# A minibinder for a bacterial DUF5655 domain-containing protein

A phenylalanine, surrounded by other hydrophobic side chains, sat at the heart of the site on this bacterial DUF5655 domain-containing protein. Every structure and binding outcome described here was computed, and none was measured.

Target sequence: MALRDAVKTPAGARLFAEGLFEFLHGSGTLERKFNRWVEIVAELPRKQTRVLTWPLVTVFGFIAQPDTHMFLKPNVTRIAAREYGFEFAYRSRSSWETYASLLEFAVTVERDLRTWERAT

Starting binder, 65 residues: MTREQREGYEEQLETLKDYKSGERPVLSPDPAVVEEFVDMAIEALERALRDDREAARRARRRRRR

Folding the sequences together gives this model.
Amino acid sequence: MALRDAVKTPAGARLFAEGLFEFLHGSGTLERKFNRWVEIVAELPRKQTRVLTWPLVTVFGFIAQPDTHMFLKPNVTRIAAREYGFEFAYRSRSSWETYASLLEFAVTVERDLRTWERAT
Amino acid sequence: MTREQREGYEEQLETLKDYKSGERPVLSPDPAVVEEFVDMAIEALERALRDDREAARRARRRRRR
């Protein structure tokens, strides 16, 4: 209810749609696009944005471009990183530092799996 | 709206609708929350596309007068 009210106006819908388009298809570095997208999400009407922000920030990239983007569920990922021995730079506030660390974790796991060559 | 923006909005709209229908499976530990986010994005994209179509229709009427 409150969250969806943000896109019930022409201006709100346009801001969200343009922001998502630029995040997925825009030019510039991933860092710049991510930071802009986080700013758009941060303006949405949510009192608990920190708890819900990471899923909201990361879900659309993952659905649309799963080879490039990761979905961050903080508790699951922090446990997985700890069990794997990867130092995950987690902050509850959405930031490029954390997202870049998440992408690095994914790359590390993929590289290790290729090196391990357990696929027959 | 540019042609590239319209095509991108339409592509993302199709992707999100495919996710909701199950044609694009994405494993989510909290599907109720994710569905709310997806519904919001669909609404935003549909409104943006509708507004673009209305602007084009008004432009055609102006030319025909």
């Amino acid at each position: 209810m409150a969250l969806r009210d943000a896109v019930k106006t022409p201006a709100g819908a346009r801001l969200f749609a343009e922001g998502l388009f630029e995040f997925l298809h825009g030019s510039g570095t991933l860092e710049r696009k991510f930071n802009r997208w986080v700013e758009i999400v941060a303006e949405l009407p949510r009192k608990q944005t920190r708890v819900l922000t990471w899923p909201l920030v990361t879900v659309f990239g993952f659905i649309a471009q799963p080879d490039t983007h990761m979905f961050l569920k903080p508790n699951v990922t922090r446990i997985a990183a700890r069990e794997y021995g990867f130092e995950f730079a987690y902050r509850s506030r959405s930031s490029w530092e954390t997202y870049a660390s998440l992408l690095e974790f994914a790359v590390t796991v993929e590289r290790d799996l290729r090196t391990w060559e357990r696929a027959t | 709206m540019t042609r590239e923006q319209r095509e991108g909005y339409e592509e993302q709209l199709e992707t999100l609708k495919d996710y909701k229908s199950g044609e694009r499976p994405v494993l989510s530990p909290d599907p109720a929350v994710v569905e709310e986010f997806v519904d919001m994005a669909i609404e935003a994209l549909e409104r943006a596309l509708r507004d673009d179509r209305e602007a084009a229709r008004r432009a055609r009427r102006r030319r025909r007068r």

That phenylalanine, target F60, was touched by both of the binder's interface helices. Helix 1 ran past target F21, L24 and I63, the connecting loop lay against target F62 and I63, and helix 2 reached from target V59 to R4, V7 and A13. Each variant was built on, and compared with, the best design up to that point, called the working design. Edits always refer to the binder.

## Y19F, D39E and E43M

Y19F, D39E and E43M together weakened predicted binding. On helix 2, neutral M43 rested against target R4 and K8 but could not keep E43's salt bridge to that arginine, which passed to the longer E39. On helix 1, F19 still met target I63. The binder's loop residue R24 lost its hydrogen bond to the target A64 backbone, so the cost could have arisen in either region.

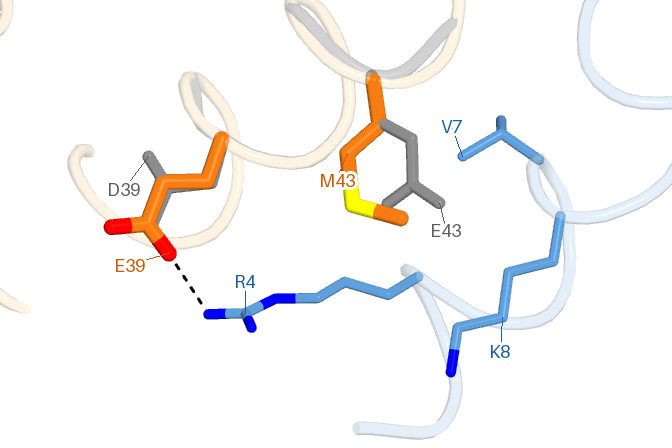
E43M and D39E beside target R4, V7 and K8, with old side chains gray, new ones orange and target residues blue. In every panel, a dashed line is a polar contact in that particular model; the discussion ignores those that don't recur across predictions.

## Y19W and V26I

Predicted affinity was essentially unchanged by Y19W and V26I. W19 lay against target I63, and I26 in the loop against target F62 and I63, just as their predecessors had. The extra bulk found no new partners, and binder R24 lost some contact. The edits were not kept.

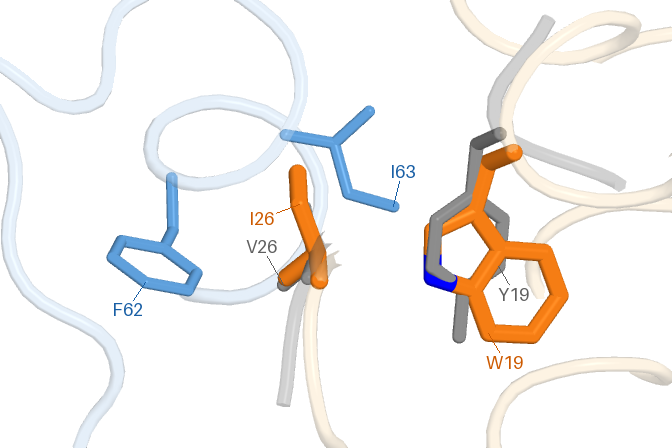
V26I and Y19W with target F62 and I63.

## E4F and L45D

The variant carrying E4F and L45D was far inferior by the score. It could not be placed reliably on the target. E4, early in helix 1, had only grazed target F21, whereas L45 on helix 2 had rested on target A17. A carboxylate against that nonpolar methyl group was a plausible cause, though the edits were not separated.

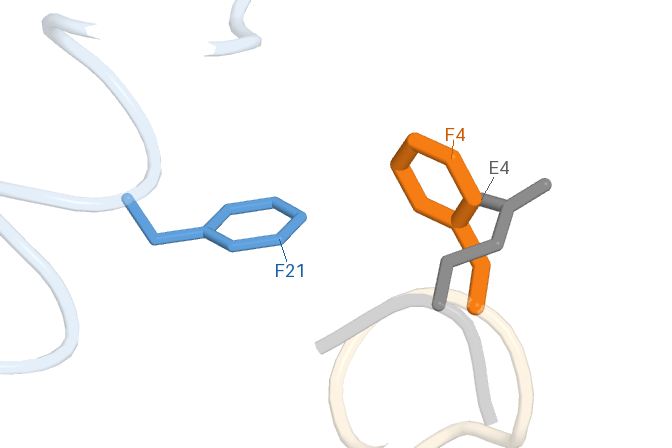
E4F near target F21.

## Q12E and A44P

With Q12E and A44P, the binder was predicted to bind much worse. E12 on helix 1 formed a hydrogen bond with target H25 but left target L20, a poor partner for a charge. P44 kept the alanine's contacts with target V7, A13 and F16. Proline lacks the backbone NH that a helix needs, however, and may have strained helix 2.

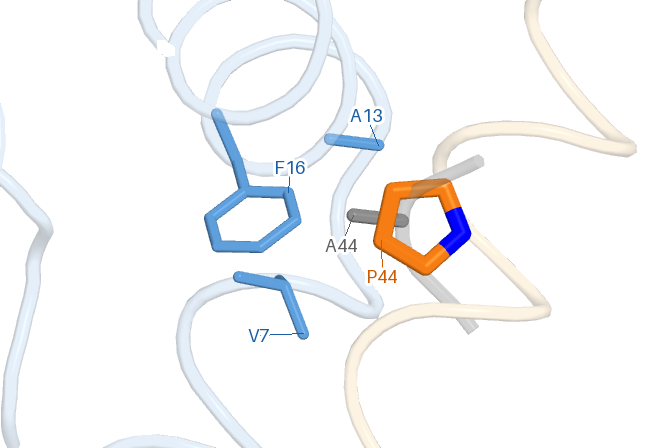
A44P with target V7, A13 and F16.

## V38F and D39E

V38F and D39E, neighbors on helix 2, were predicted to diminish binding greatly. V38 had lain at the fringe of target F60 and I63, and D39 just within reach of target R4. No dependable complex emerged, so any crowding by the new ring remained conjecture.

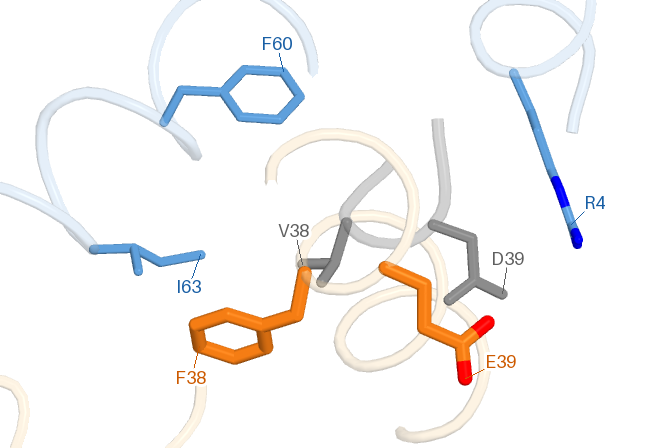
V38F and D39E near target R4, F60 and I63.

## Q12W and R47Y

Predicted affinity was far lower with Q12W and R47Y. The binder's placement became uncertain. Q12 had fitted against target L20 and L24, where tryptophan may have been too large. Tyrosine was also unlikely to reproduce the hydrogen bond from R47, on helix 2, to the target V7 backbone.

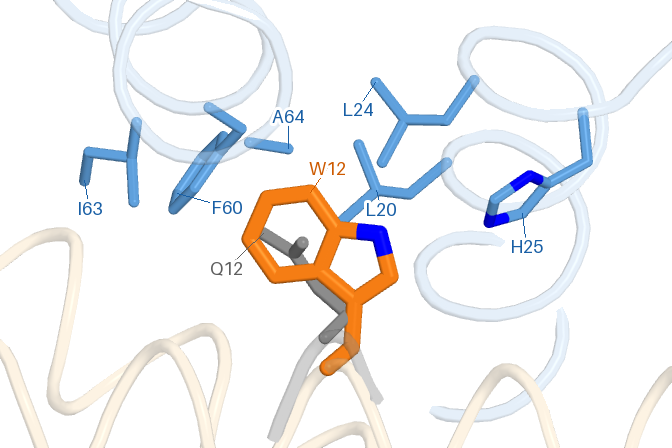
Q12W among target L20, L24, H25, F60, I63 and A64.

## Y9K, F37L and D39W

Combining Y9K, F37L and D39W made predicted binding much weaker. The new contacts could not be trusted, but two well-placed rings had been removed. Y9 on helix 1 had covered target A17, E18 and F21, and F37 on helix 2 had spanned target L3, P55, L56, V59 and F60. Losing that coverage probably mattered more than replacing the peripheral D39.

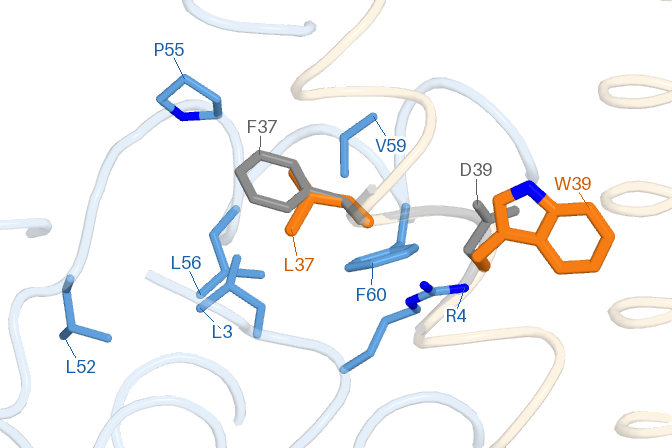
F37L and D39W with target L3, R4, L52, P55, L56, V59 and F60.

## E4R and Q12L

E4R and Q12L, both on helix 1, were predicted to boost binding. Where E4 had made little contact, the long arginine donated a hydrogen bond to the target H25 backbone. L12 met target L20 and L24 as glutamine had, but with a wholly nonpolar side chain, which likely suited those leucines better. Either edit could have supplied the gain. Both were carried forward in the new working design.

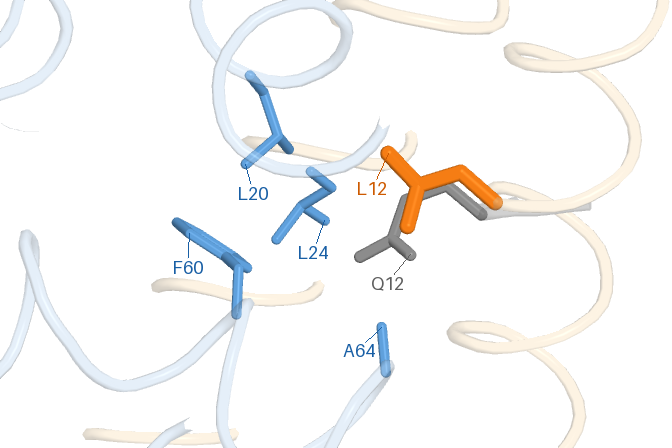
Q12L with target L20, L24, F60 and A64.

## R4K, Q5K and A44S

R4K, Q5K and A44S gave a variant that was far inferior by the score. K4 made no lasting contact, forfeiting the hydrogen bond to target H25. K5 stayed on target F21 and added a salt bridge to target E18, evidently too little to compensate. S44 brought a hydroxyl into a nonpolar patch and traded target V7 for A17, while binder R47 lost its backbone hydrogen bond.

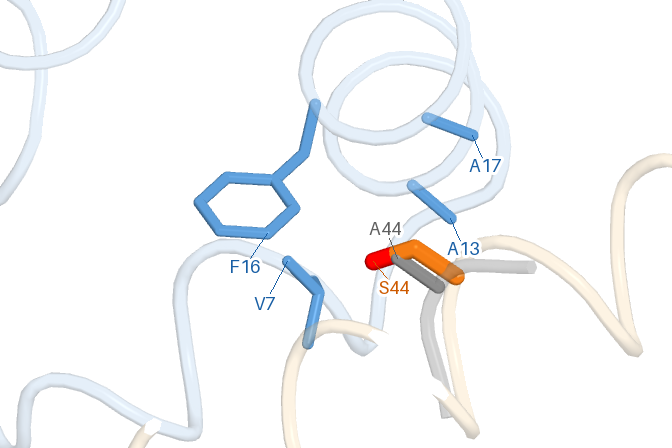
A44S with target V7, A13, F16 and A17.

## Y19D, M40I and A44L

Predicted affinity fell steeply with Y19D, M40I and A44L. No convincing bound arrangement remained. Aspartate replaced a ring that had covered target I63, and branched isoleucine replaced a flexible methionine fitted among target L3, R4, V7, F16 and L44. Leucine may also have overfilled the space that A44 occupied against the target.

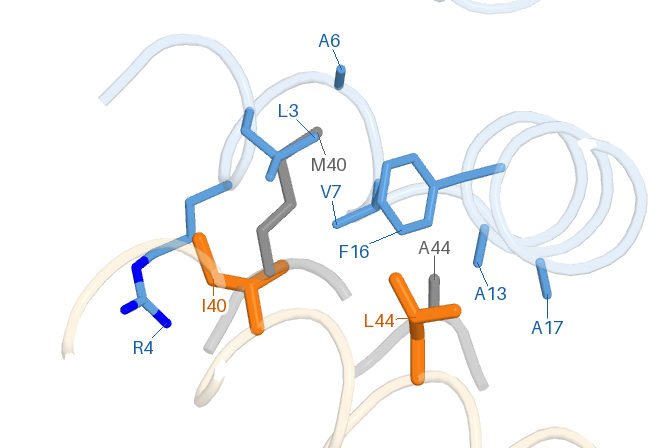
M40I and A44L with target L3, R4, A6, V7, A13, F16 and A17.

## Y9L and A41L

The binder with Y9L and A41L was predicted to bind worse. L9 still touched target A17 and F21 but had no hydroxyl for a hydrogen bond to the target E18 backbone. L41 on helix 2 reached beyond target F60 to F16 and I63. Meanwhile binder R24 lost its hydrogen bonds to the target I63 and A64 backbone, suggesting that the added packing came at the expense of polar anchoring.

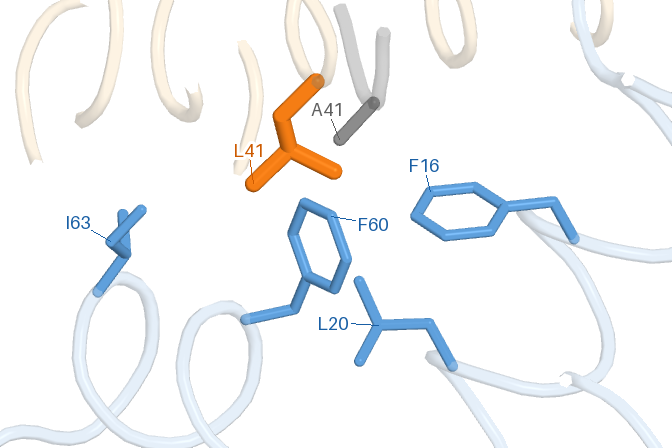
A41L with target F16, L20, F60 and I63.

## P29Y, F37L and A44I

P29Y, F37L and A44I left predicted binding far weaker. The model settled on no reliable complex. P29 had held the loop against target F71, F37 had filled the broad patch around target L56 and F60, and A44 had sat close to target A13. Greater loop flexibility, an underfilled patch or crowding could each have contributed.

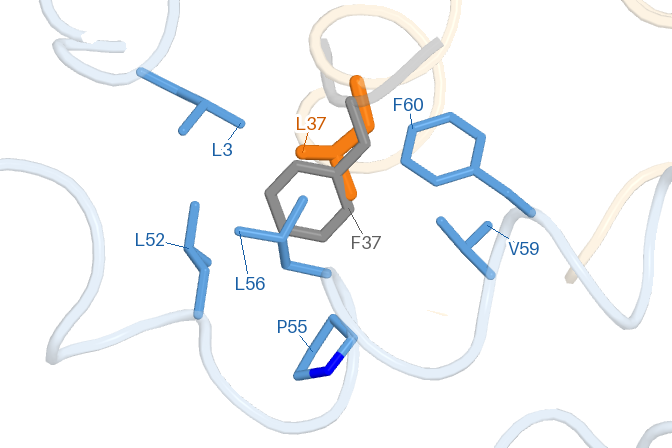
F37L with target L3, L52, P55, L56, V59 and F60.

## Y9L, A41V and R47K

Though fairly conservative, Y9L, A41V and R47K were predicted to diminish binding sharply. The bound position was unresolved. The edits removed the hydroxyl facing target E18, put a branched side chain against target F60, and replaced the guanidinium that had bonded to the target V7 backbone. Lysine's retained charge was not enough in this combination.

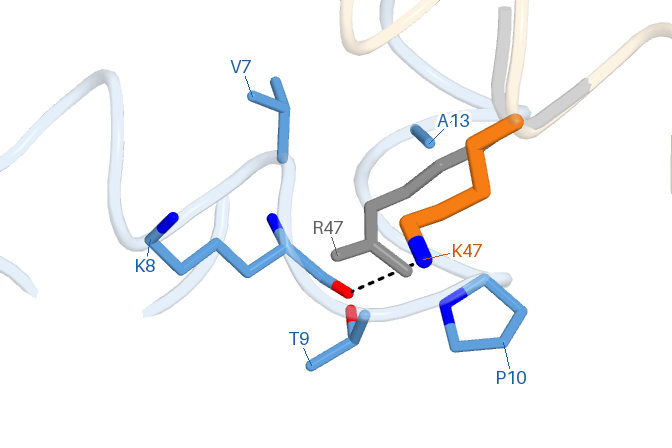
R47K with target V7, K8, T9, P10 and A13.

## T15V and D39L

The T15V and D39L variant was inferior by the score. V15 on helix 1 added target I63 to the threonine's contact with A64. In the working design, D39 had formed a salt bridge with target R4, which leucine could not make, although binder E36 picked one up. Binder R24 lost its hydrogen bond to target A64. These polar losses may have outweighed the packing.

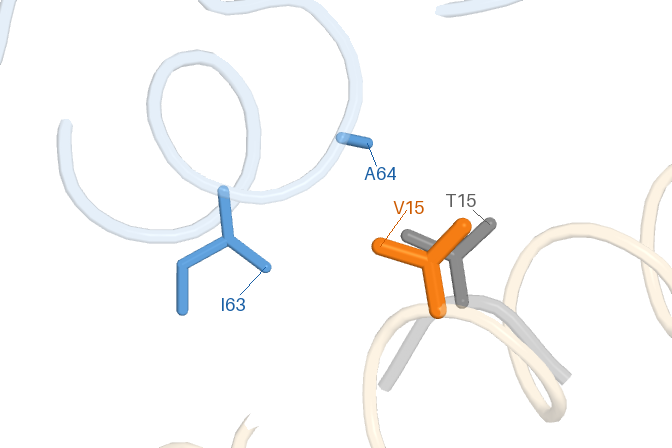
T15V with target I63 and A64.

## Q5W and D39E

With Q5W and D39E, predicted affinity was much lower. Q5 on helix 1 had rested on target F21, and D39 had paired with target R4. Tryptophan might have suited the ring and glutamate kept the charge, yet no credible complex resulted. The contacts offered no explanation.

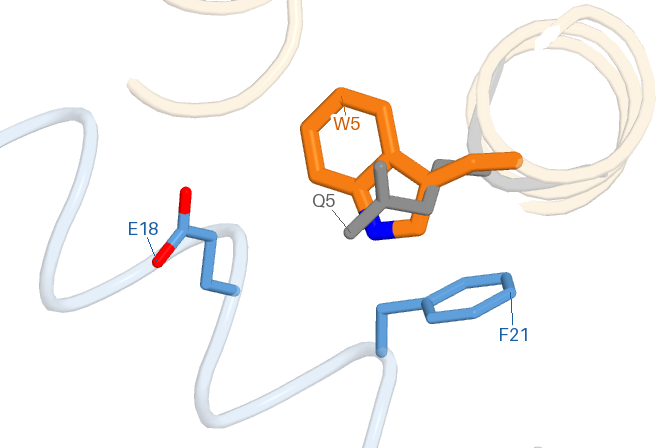
Q5W near target E18 and F21.

## E11Y and R47V

E11Y and R47V produced a binder predicted to bind far worse. Y11 on helix 1 lay against target H25, which the glutamate had only brushed. Short, nonpolar V47 kept target A13 but lost both the contact with K8 and the hydrogen bond to the V7 backbone, the likelier source of the decline.

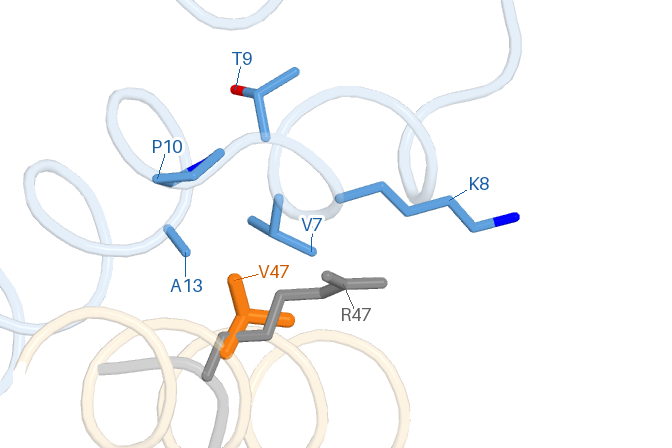
R47V with target V7, K8, T9, P10 and A13.

## L16F, L27F and S28P

Predicted binding was stronger with L16F, L27F and S28P. In the working design, L16 on helix 1 had only skimmed target F60 and I63. The larger ring packed against both and against target L20, apparently filling spare room. In the loop, F27 remained marginal to target F62, while P28 gained a contact with it that serine had lacked and may have stiffened the backbone. All three were kept, with their individual shares unknown.

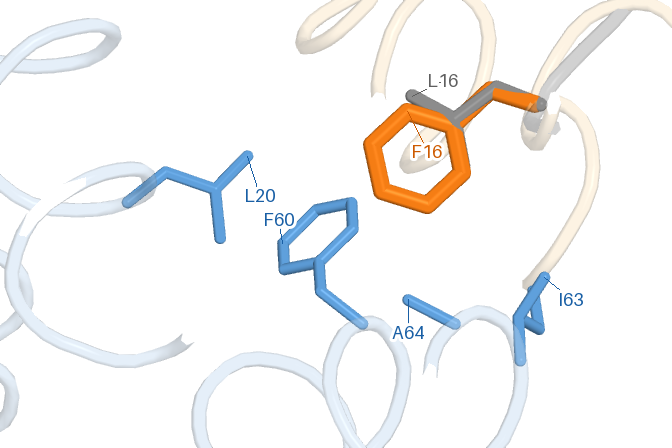
L16F with target L20, F60, I63 and A64.

## The final design

That last variant was the best overall. It carried E4R, Q12L, L16F, L27F and S28P, had a confidently modelled interface, and was predicted to bind far better than the starting binder.

Final sequence: MTRRQREGYEELLETFKDYKSGERPVFPPDPAVVEEFVDMAIEALERALRDDREAARRARRRRRR

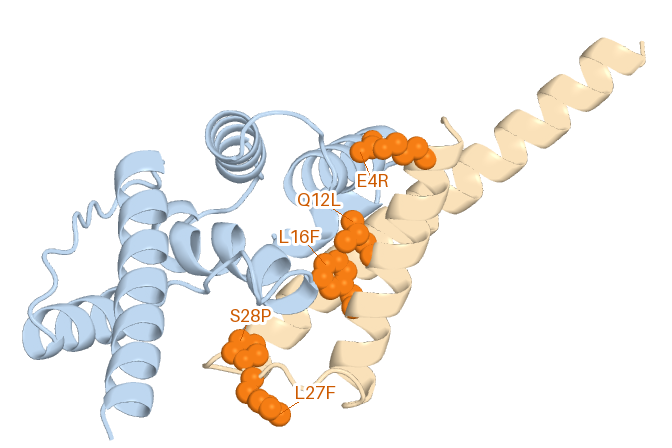
The final complex, with the target pale blue, the binder pale orange and side chains that differ from the start as orange spheres.

## What the target wants

The predictions favored a hydrophobic center with side chains sized to their spaces. On the binder, that meant phenylalanines at 16 and 37 against target F60, leucine at 12 against target L20 and L24, flexible methionine at 40, leucine at 45, and small alanines at 41 and 44. Prolines at 28 and 29 suited the surface around target F62 and F71.

At the rim, the favored design bonded to the target's backbone: binder R4 to H25, Y9 to E18, R24 to I63 and A64, and R47 to K8 (V7 in earlier designs). Binder D39 and E43 supplied acidic partners for target R4, and binder D30 paired with target K73.

The predictions argued against replacing binder A44, whether with a polar, bulky or helix-breaking residue, and against shrinking F37, replacing Y9 or R47, or putting acids against nonpolar patches. Extra packing tended not to pay when backbone hydrogen bonds were lost. Because every variant combined edits, these preferences are inferences from patterns across the variants.